Tuning a minibinder against a bacterial clan AA aspartic protease

Our target is a bacterial clan AA aspartic protease, or possibly one domain of it, and our binder is a minibinder of 79 residues.

The target sequence: MSLKPAPKKVYRKHQTGVNKMGLVYAEIDLISIDDIVLSRRGFLDKDKIKQVTINALVDSGAYMLTINENVRAQLDLPFIEKQFGRLADETLLELDVVGPVEVRFENRRTTVDAIVLPGNTEVLLGSIPMEDMDILVDPKQQKLVVNPAHPYVATKHLK

The starting binder: SSSARRLTLDDVVELLREGFSLSSQIGDALAREIEEAPVDDESREEYRERVIALVAAAYAEGRGGDEAEARAELREGLR

The predicted pose of the binder on its target:
Amino acid sequence: MSLKPAPKKVYRKHQTGVNKMGLVYAEIDLISIDDIVLSRRGFLDKDKIKQVTINALVDSGAYMLTINENVRAQLDLPFIEKQFGRLADETLLELDVVGPVEVRFENRRTTVDAIVLPGNTEVLLGSIPMEDMDILVDPKQQKLVVNPAHPYVATKHLK
Amino acid sequence: SSSARRLTLDDVVELLREGFSLSSQIGDALAREIEEAPVDDESREEYRERVIALVAAAYAEGRGGDEAEARAELREGLR
Repeated sequence: MSLKPAPKKVYRKHQTGVNKMGLVYAEIDLISIDDIVLSRRGFLDKDKIKQVTINALVDSGAYMLTINENVRAQLDLPFIEKQFGRLADETLLELDVVGPVEVRFENRRTTVDAIVLPGNTEVLLGSIPMEDMDILVDPKQQKLVVNPAHPYVATKHLK
Repeated sequence: SSSARRLTLDDVVELLREGFSLSSQIGDALAREIEEAPVDDESREEYRERVIALVAAAYAEGRGGDEAEARAELREGLR
């Protein structure tokens, strides 16, 4: 499988004054929920459940989990619906929503649908799965962590 | 070792009535059913259409969708 992103624009490793502290990546697992259901019902061996481990960009400015065509194909995620994304130039982009997908980070998990972006873009972990899993970016460590106030089980506001 | 059992047409119908997605595993099971089932009083193509009709109805029941659109998707996906 080729996971080569578009060539990085950062050629200069010595860029002074560029703030690199805004990017946080996290290792997450993505698992086909359809396969989990088939396995639970005895139609698929557990070792055949499609899943991937990837390094996702943590992007609290996005709502949904966002994946690329390669991840969609690896998980064989079925089409659910079309949605529109609005680009900065007001162009509407028609995007497939696929799933359901189980997202796992450390001891937390959630089930979500995902938007598919064309090409081999980075996977984005959006605010919906983060909130459901009660996980957040620790600003001092610049990394994704399970909410330290609730280390064992997620706690969410019900308003 | 593998202990998984094969999806039958009845299994597919039950899953779809419960709202399960039209995944590629469902499509593979349907393709096998259409190709392998014994047929007596009808052609394989006639059987295929009966299976598509049954599955589309189950899918629409489980998901609350348009049965005609489900039929079209099944025809396209089953080739």

The site centres on a target helix carrying D34, V37, L38 and R41, the following loop from G42 to D45, and a second patch around D76 and P78. The binder lays its N-terminal loop along G42 to D45, sets helix 1 against R41 and F43, and reaches the second patch with the next loop and the start of helix 2. Every structure here is computed, and every binding outcome is inferred from those structures rather than measured. Each mutant is made from, and compared with, the best design so far, our baseline. Substitutions always refer to the binder.

Does R5Q+F20M impair predicted binding? No, it is left about intact, and the baseline stays. In the N-terminal loop, Q5 loses arginine's hydrogen bond to the backbone of target R41 but keeps the backbone bond to G42 and the contact with F43. M20 touches target D34 and L38 but, unlike phenylalanine, misses V37. Elsewhere, binder S2 releases target D45, while binder L7 and L15 pick up target L38 and F43 respectively, so gains and losses may cancel.

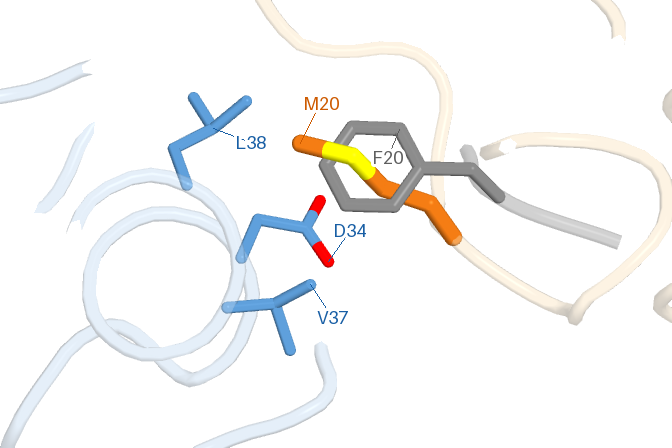
F20M beside target D34, V37 and L38, with the old side chain gray, the new one orange and target residues blue. Each close-up shows one of several predicted models, with close polar atoms joined by dashes; the text counts only contacts that most of the models share.

Gain, loss or no change from L7M+F20M? A predicted gain, and this mutant becomes the baseline. In the N-terminal loop, L7 touches only target F43, whereas the longer, flexible M7 also reaches L38. M20 keeps phenylalanine's contacts with target D34, V37 and L38, and binder L15 now meets target F43. Fuller hydrophobic packing is a plausible cause, though neither substitution is tested alone.

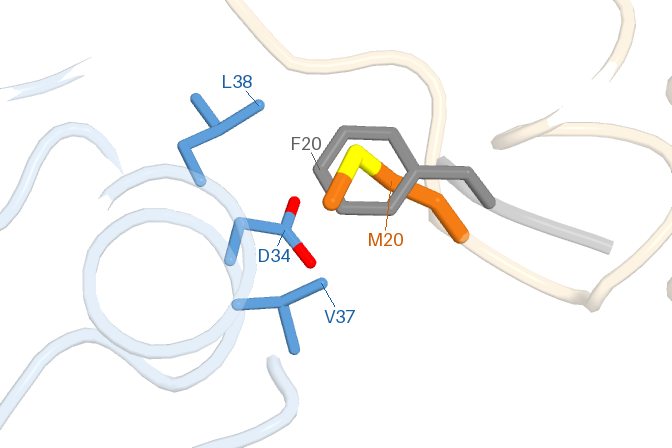
F20M with target D34, V37 and L38.

Is predicted binding preserved, improved or reduced following R5E+D11E? Greatly reduced, and the mutant cannot be placed on the target with confidence. In the baseline, R5 and helix 1 residue D11 both lie against target F43, and R5 bonds to G42 through the backbone. One substitution reverses a charge and the other lengthens an acid; either could be responsible.

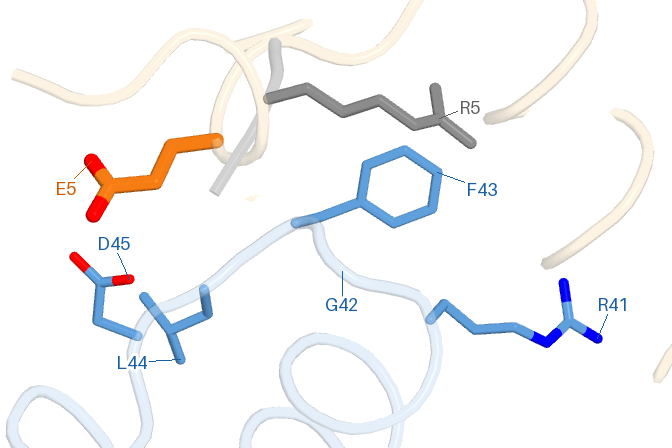
R5E laid onto the baseline's pose, beside target R41 through D45.

Can you tell whether S2R+D11L damages the modelled interface? Yes, binding likely suffers badly, and again no reliable pose emerges. Baseline S2 hydrogen-bonds to target D45, and D11 rests on target F43. Arginine near an acid and leucine near an aromatic ring both sound reasonable, but we have no new contacts to explain the failure.

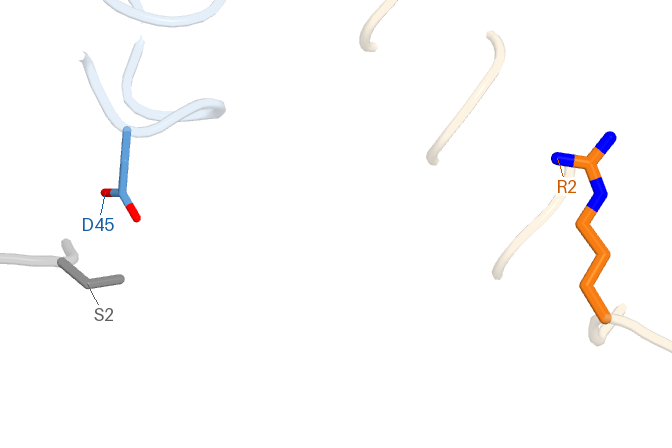
S2R laid onto the baseline's pose, beside target D45.

Should we expect the E18D mutant to bind worse than the baseline? No, about the same, so E18 stays. This helix 1 position forms a salt bridge with target R41 using either acid. Aspartate is one methylene shorter, and the flexible arginine can presumably make up the distance.

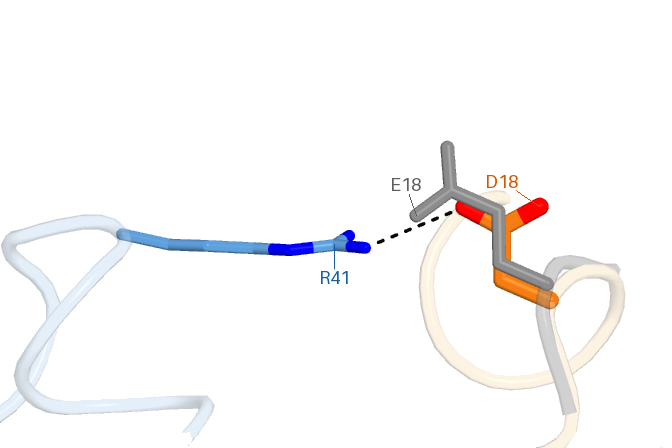
E18D next to target R41.

Up, down or flat: predicted binding after S3H+D11V? Down. H3 keeps serine's backbone hydrogen bond to target D45, and V11, like aspartate, touches target F43. Binder R5 gains a bond to the backbone of target R41, but binder L15 comes off target F43. Valine's branched side chain is a poor helix former and may unsettle helix 1, although the histidine could also contribute.

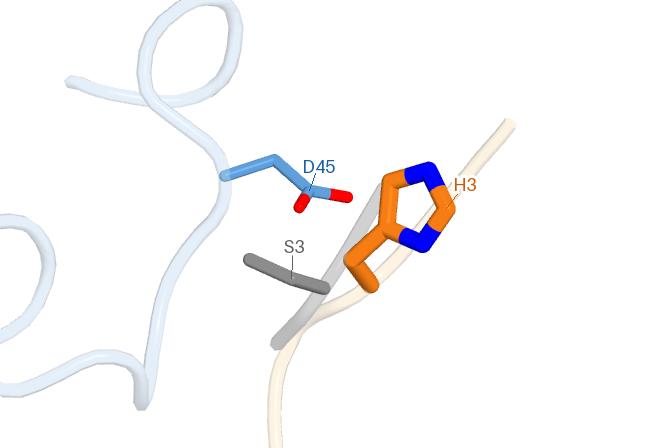
S3H next to target D45.

Does A4R+E14D impair predicted binding? Yes, it does. Little A4 fits against target F43 and L44 and bonds to D45 through its backbone. R4 gives all that up for a contact with target G42, and binder S3 loses its backbone bond to D45 too. In helix 1, E14 only grazes target R41, and D14 makes no lasting contact. The likelier culprit is an arginine too bulky for position 4.

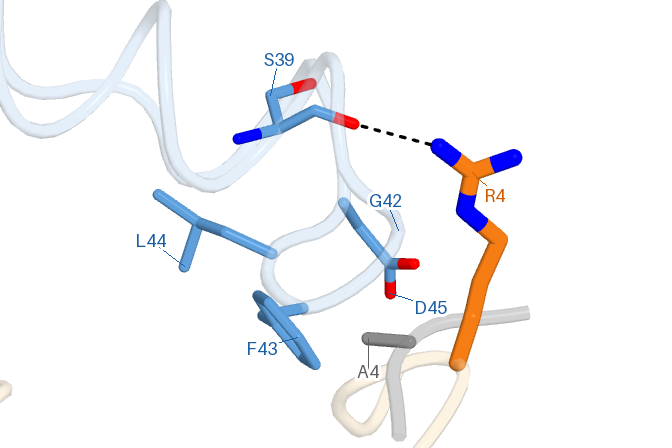
A4R among target S39, G42, F43, L44 and D45.

Does S23N bring a gain, a loss or no change? A predicted gain, and N23 joins the baseline. In the loop before helix 2, serine hardly reaches target D34 and P78. Asparagine hydrogen-bonds to D34 and rests against P78. This lone substitution earns the credit, probably because its longer amide spans a gap that the hydroxyl leaves open.

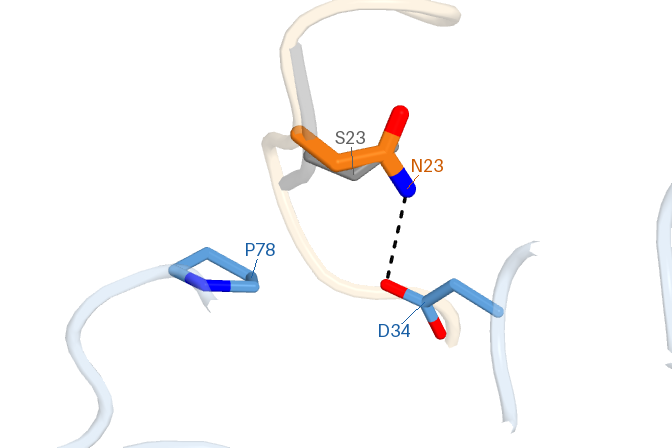
S23N with target D34 and P78.

Following V12A+N23S, is modelled binding preserved, improved or reduced? Sharply reduced. S23 still touches target D34 but loses the hydrogen bond and the P78 contact, and binder M7 slips off target L38. Position 12 in helix 1 has no steady target contact with either side chain. Since this loss exceeds the earlier gain from asparagine, V12 may support the interface from within the binder's fold.

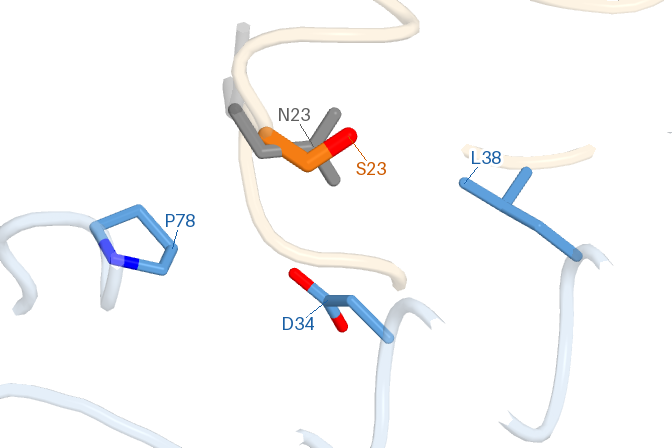
N23S with target D34, L38 and P78.

Would you say D11H+E18Y damages the interface? Yes, binding is predicted to suffer. H11 stays against target F43, as aspartate does, but Y18 only brushes target R41, where glutamate makes a salt bridge. Losing that charge pair is a natural explanation, though replacing D11 may cost something as well.

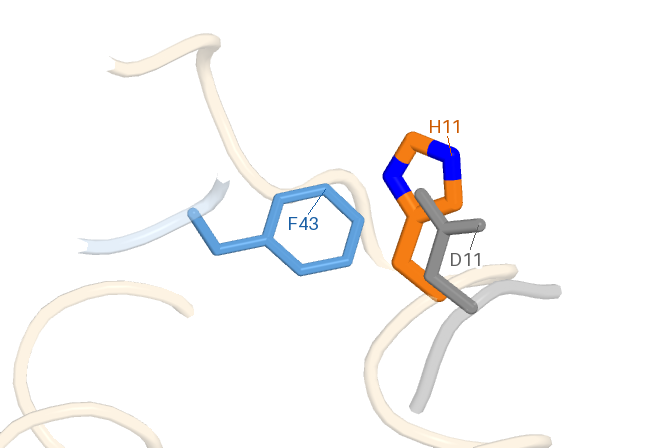
D11H next to target F43.

Is the E46A mutant expected to bind worse than the baseline? No, about the same, and it is not carried forward. Position 46 lies in binder helix 3, where neither glutamate nor alanine steadily contacts the target, so the interface seems indifferent to the lost charge.

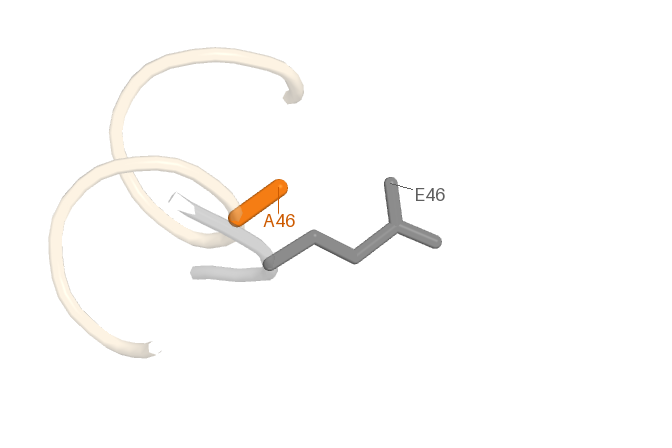
E46A, with no target residue near enough to draw.

Does computed binding go up, down or stay flat after D11L? Far down, with no dependable pose. Here the substitution stands alone, so it could also account for the failure of S2R+D11L. The contact between D11 and target F43 does not explain why, since leucine usually suits an aromatic neighbour. Perhaps aspartate helps organise the start of helix 1 and the loop before it.

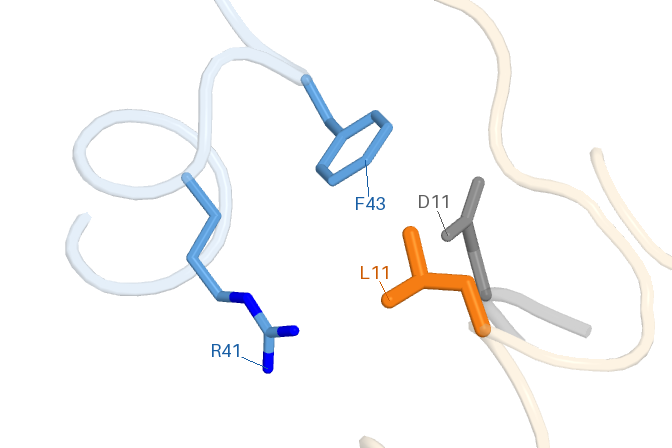
D11L with target R41 and F43.

Does M7L+S21W weaken predicted binding? Yes, it is impaired. L7 keeps methionine's contacts with target L38 and F43, but binder L15 loses F43. In the loop after helix 1, S21 touches target P78 and hydrogen-bonds to the backbone of G99; W21 keeps P78 and trades that bond for contact with I80. The added bulk apparently fails to repay the losses, though we cannot divide the blame.

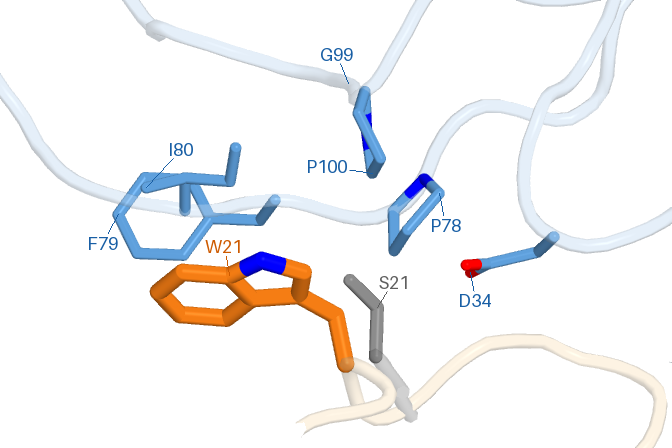
S21W near target D34, P78, I80 and G99.

Gain, loss or no change from L15S? A predicted loss. From helix 1, leucine lies against target R41 and F43. Serine makes a hydrogen bond to R41 but gives up that packing. Covering the ring and the arginine's hydrocarbon stem seems worth more here than a new polar bond.

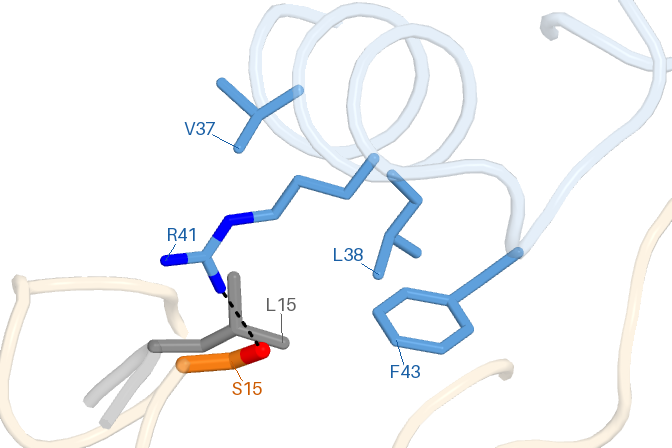
L15S with target V37, L38, R41 and F43.

Is predicted binding preserved, improved or reduced by Q25Y+G77R? Improved, and both substitutions enter the baseline. In helix 2, Q25 by now touches only target L38. Y25 keeps that contact, adds L44 and hydrogen-bonds to K50, which suits a hydrophobic ring with a polar tip. Position 77 in binder helix 4 has no lasting target contact before or after, so tyrosine is the likelier contributor, though it is never tested alone.

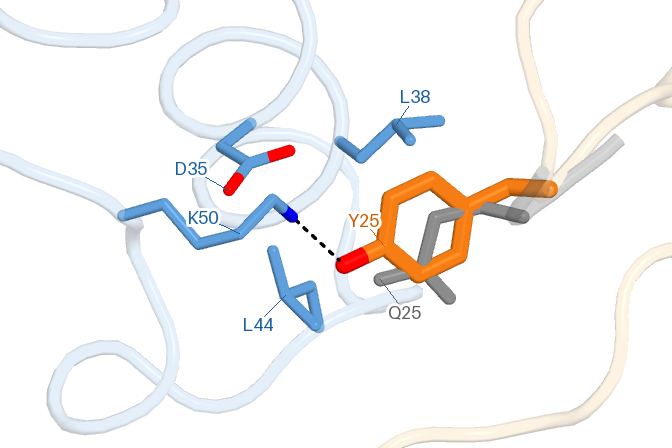
Q25Y among target D35, L38, L44 and K50.

Can you tell whether R5I+R63K harms the modelled interface? No, binding likely holds, and the baseline is unchanged. I5 keeps arginine's backbone bond to target G42 and its contact with F43, so a positive charge looks dispensable here. In helix 3, R63 just skims target I80, and K63 lets go at no evident cost.

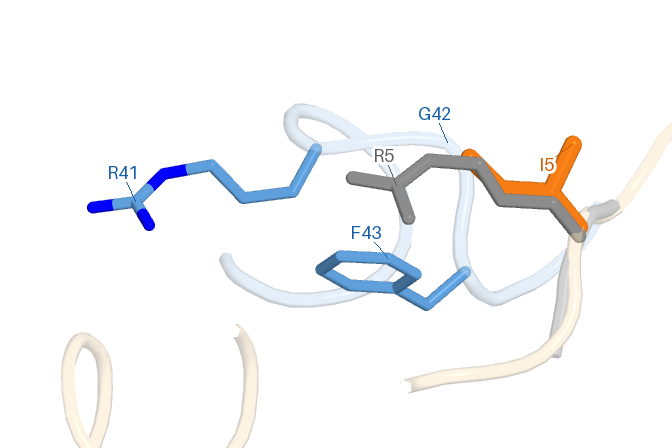
R5I with target R41, G42 and F43.

Should we expect the R5Y mutant to bind worse than the baseline? Yes, far worse. Y5 touches target F43 and D45 and hydrogen-bonds to D45, but its backbone now pairs with F43 instead of G42. Binder S2 and S3 lose their bonds to target D45, and binder A4 leaves target F43. The loop appears to shift out of register, so one residue gains contacts at its neighbours' expense.

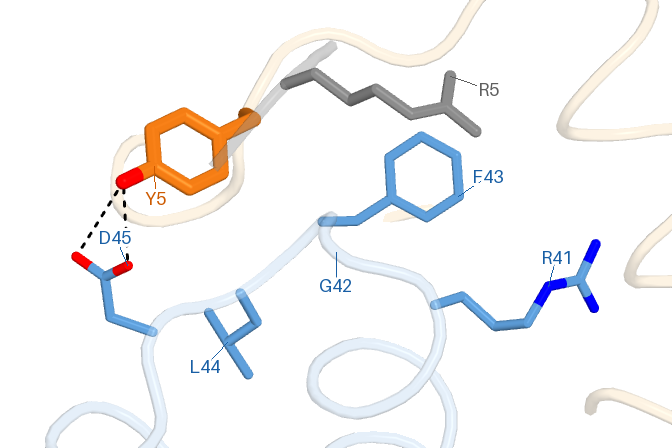
R5Y beside target R41 through D45.

The best design overall carries L7M+F20M+S23N+Q25Y+G77R. It is predicted to bind far better than the start, and its interface is modelled with confidence.

Its sequence: SSSARRMTLDDVVELLREGMSLNSYIGDALAREIEEAPVDDESREEYRERVIALVAAAYAEGRGGDEAEARAELRERLR

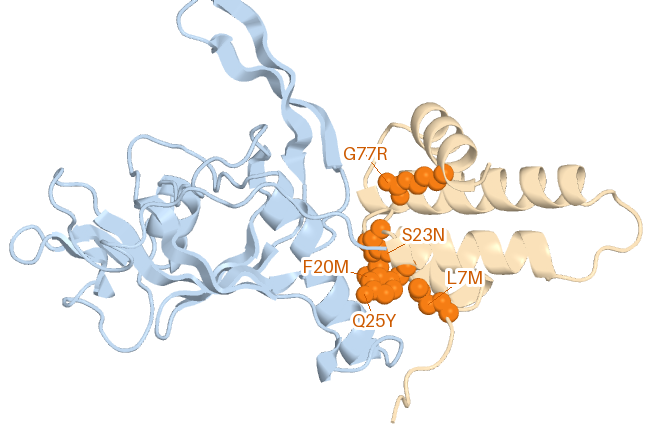
The final complex, with the target pale blue, the binder pale orange and the side chains that differ from the start as orange spheres.

So what does this target want from a binder? The predictions favor an N-terminal loop held in register along target G42 to D45, with S2 bonding to D45, backbone bonds from positions 3 to 5, and a small alanine at 4. Binder position 5 accepts arginine and, in paired mutants, glutamine or isoleucine. Around target V37, L38 and F43, the predictions favor hydrophobic cover from binder M7, L15 and M20. They also favor an acid of either length at 18 for target R41, asparagine at 23 for D34 and P78, and probably tyrosine at 25 for L38, L44 and K50. Binder S21 and S24 complete the site at target P78 and D76.

The clearest things to avoid are tyrosine at 5, leucine at 11 and serine at 15, each of which lowers predicted binding alone. Paired mutants also caution against arginine at 4, glutamate at 5, alanine at 12, tyrosine at 18 and tryptophan at 21. Finally, the predictions favor leaving binder D11 in place: modest as its contact looks, every mutant that replaces it fares worse.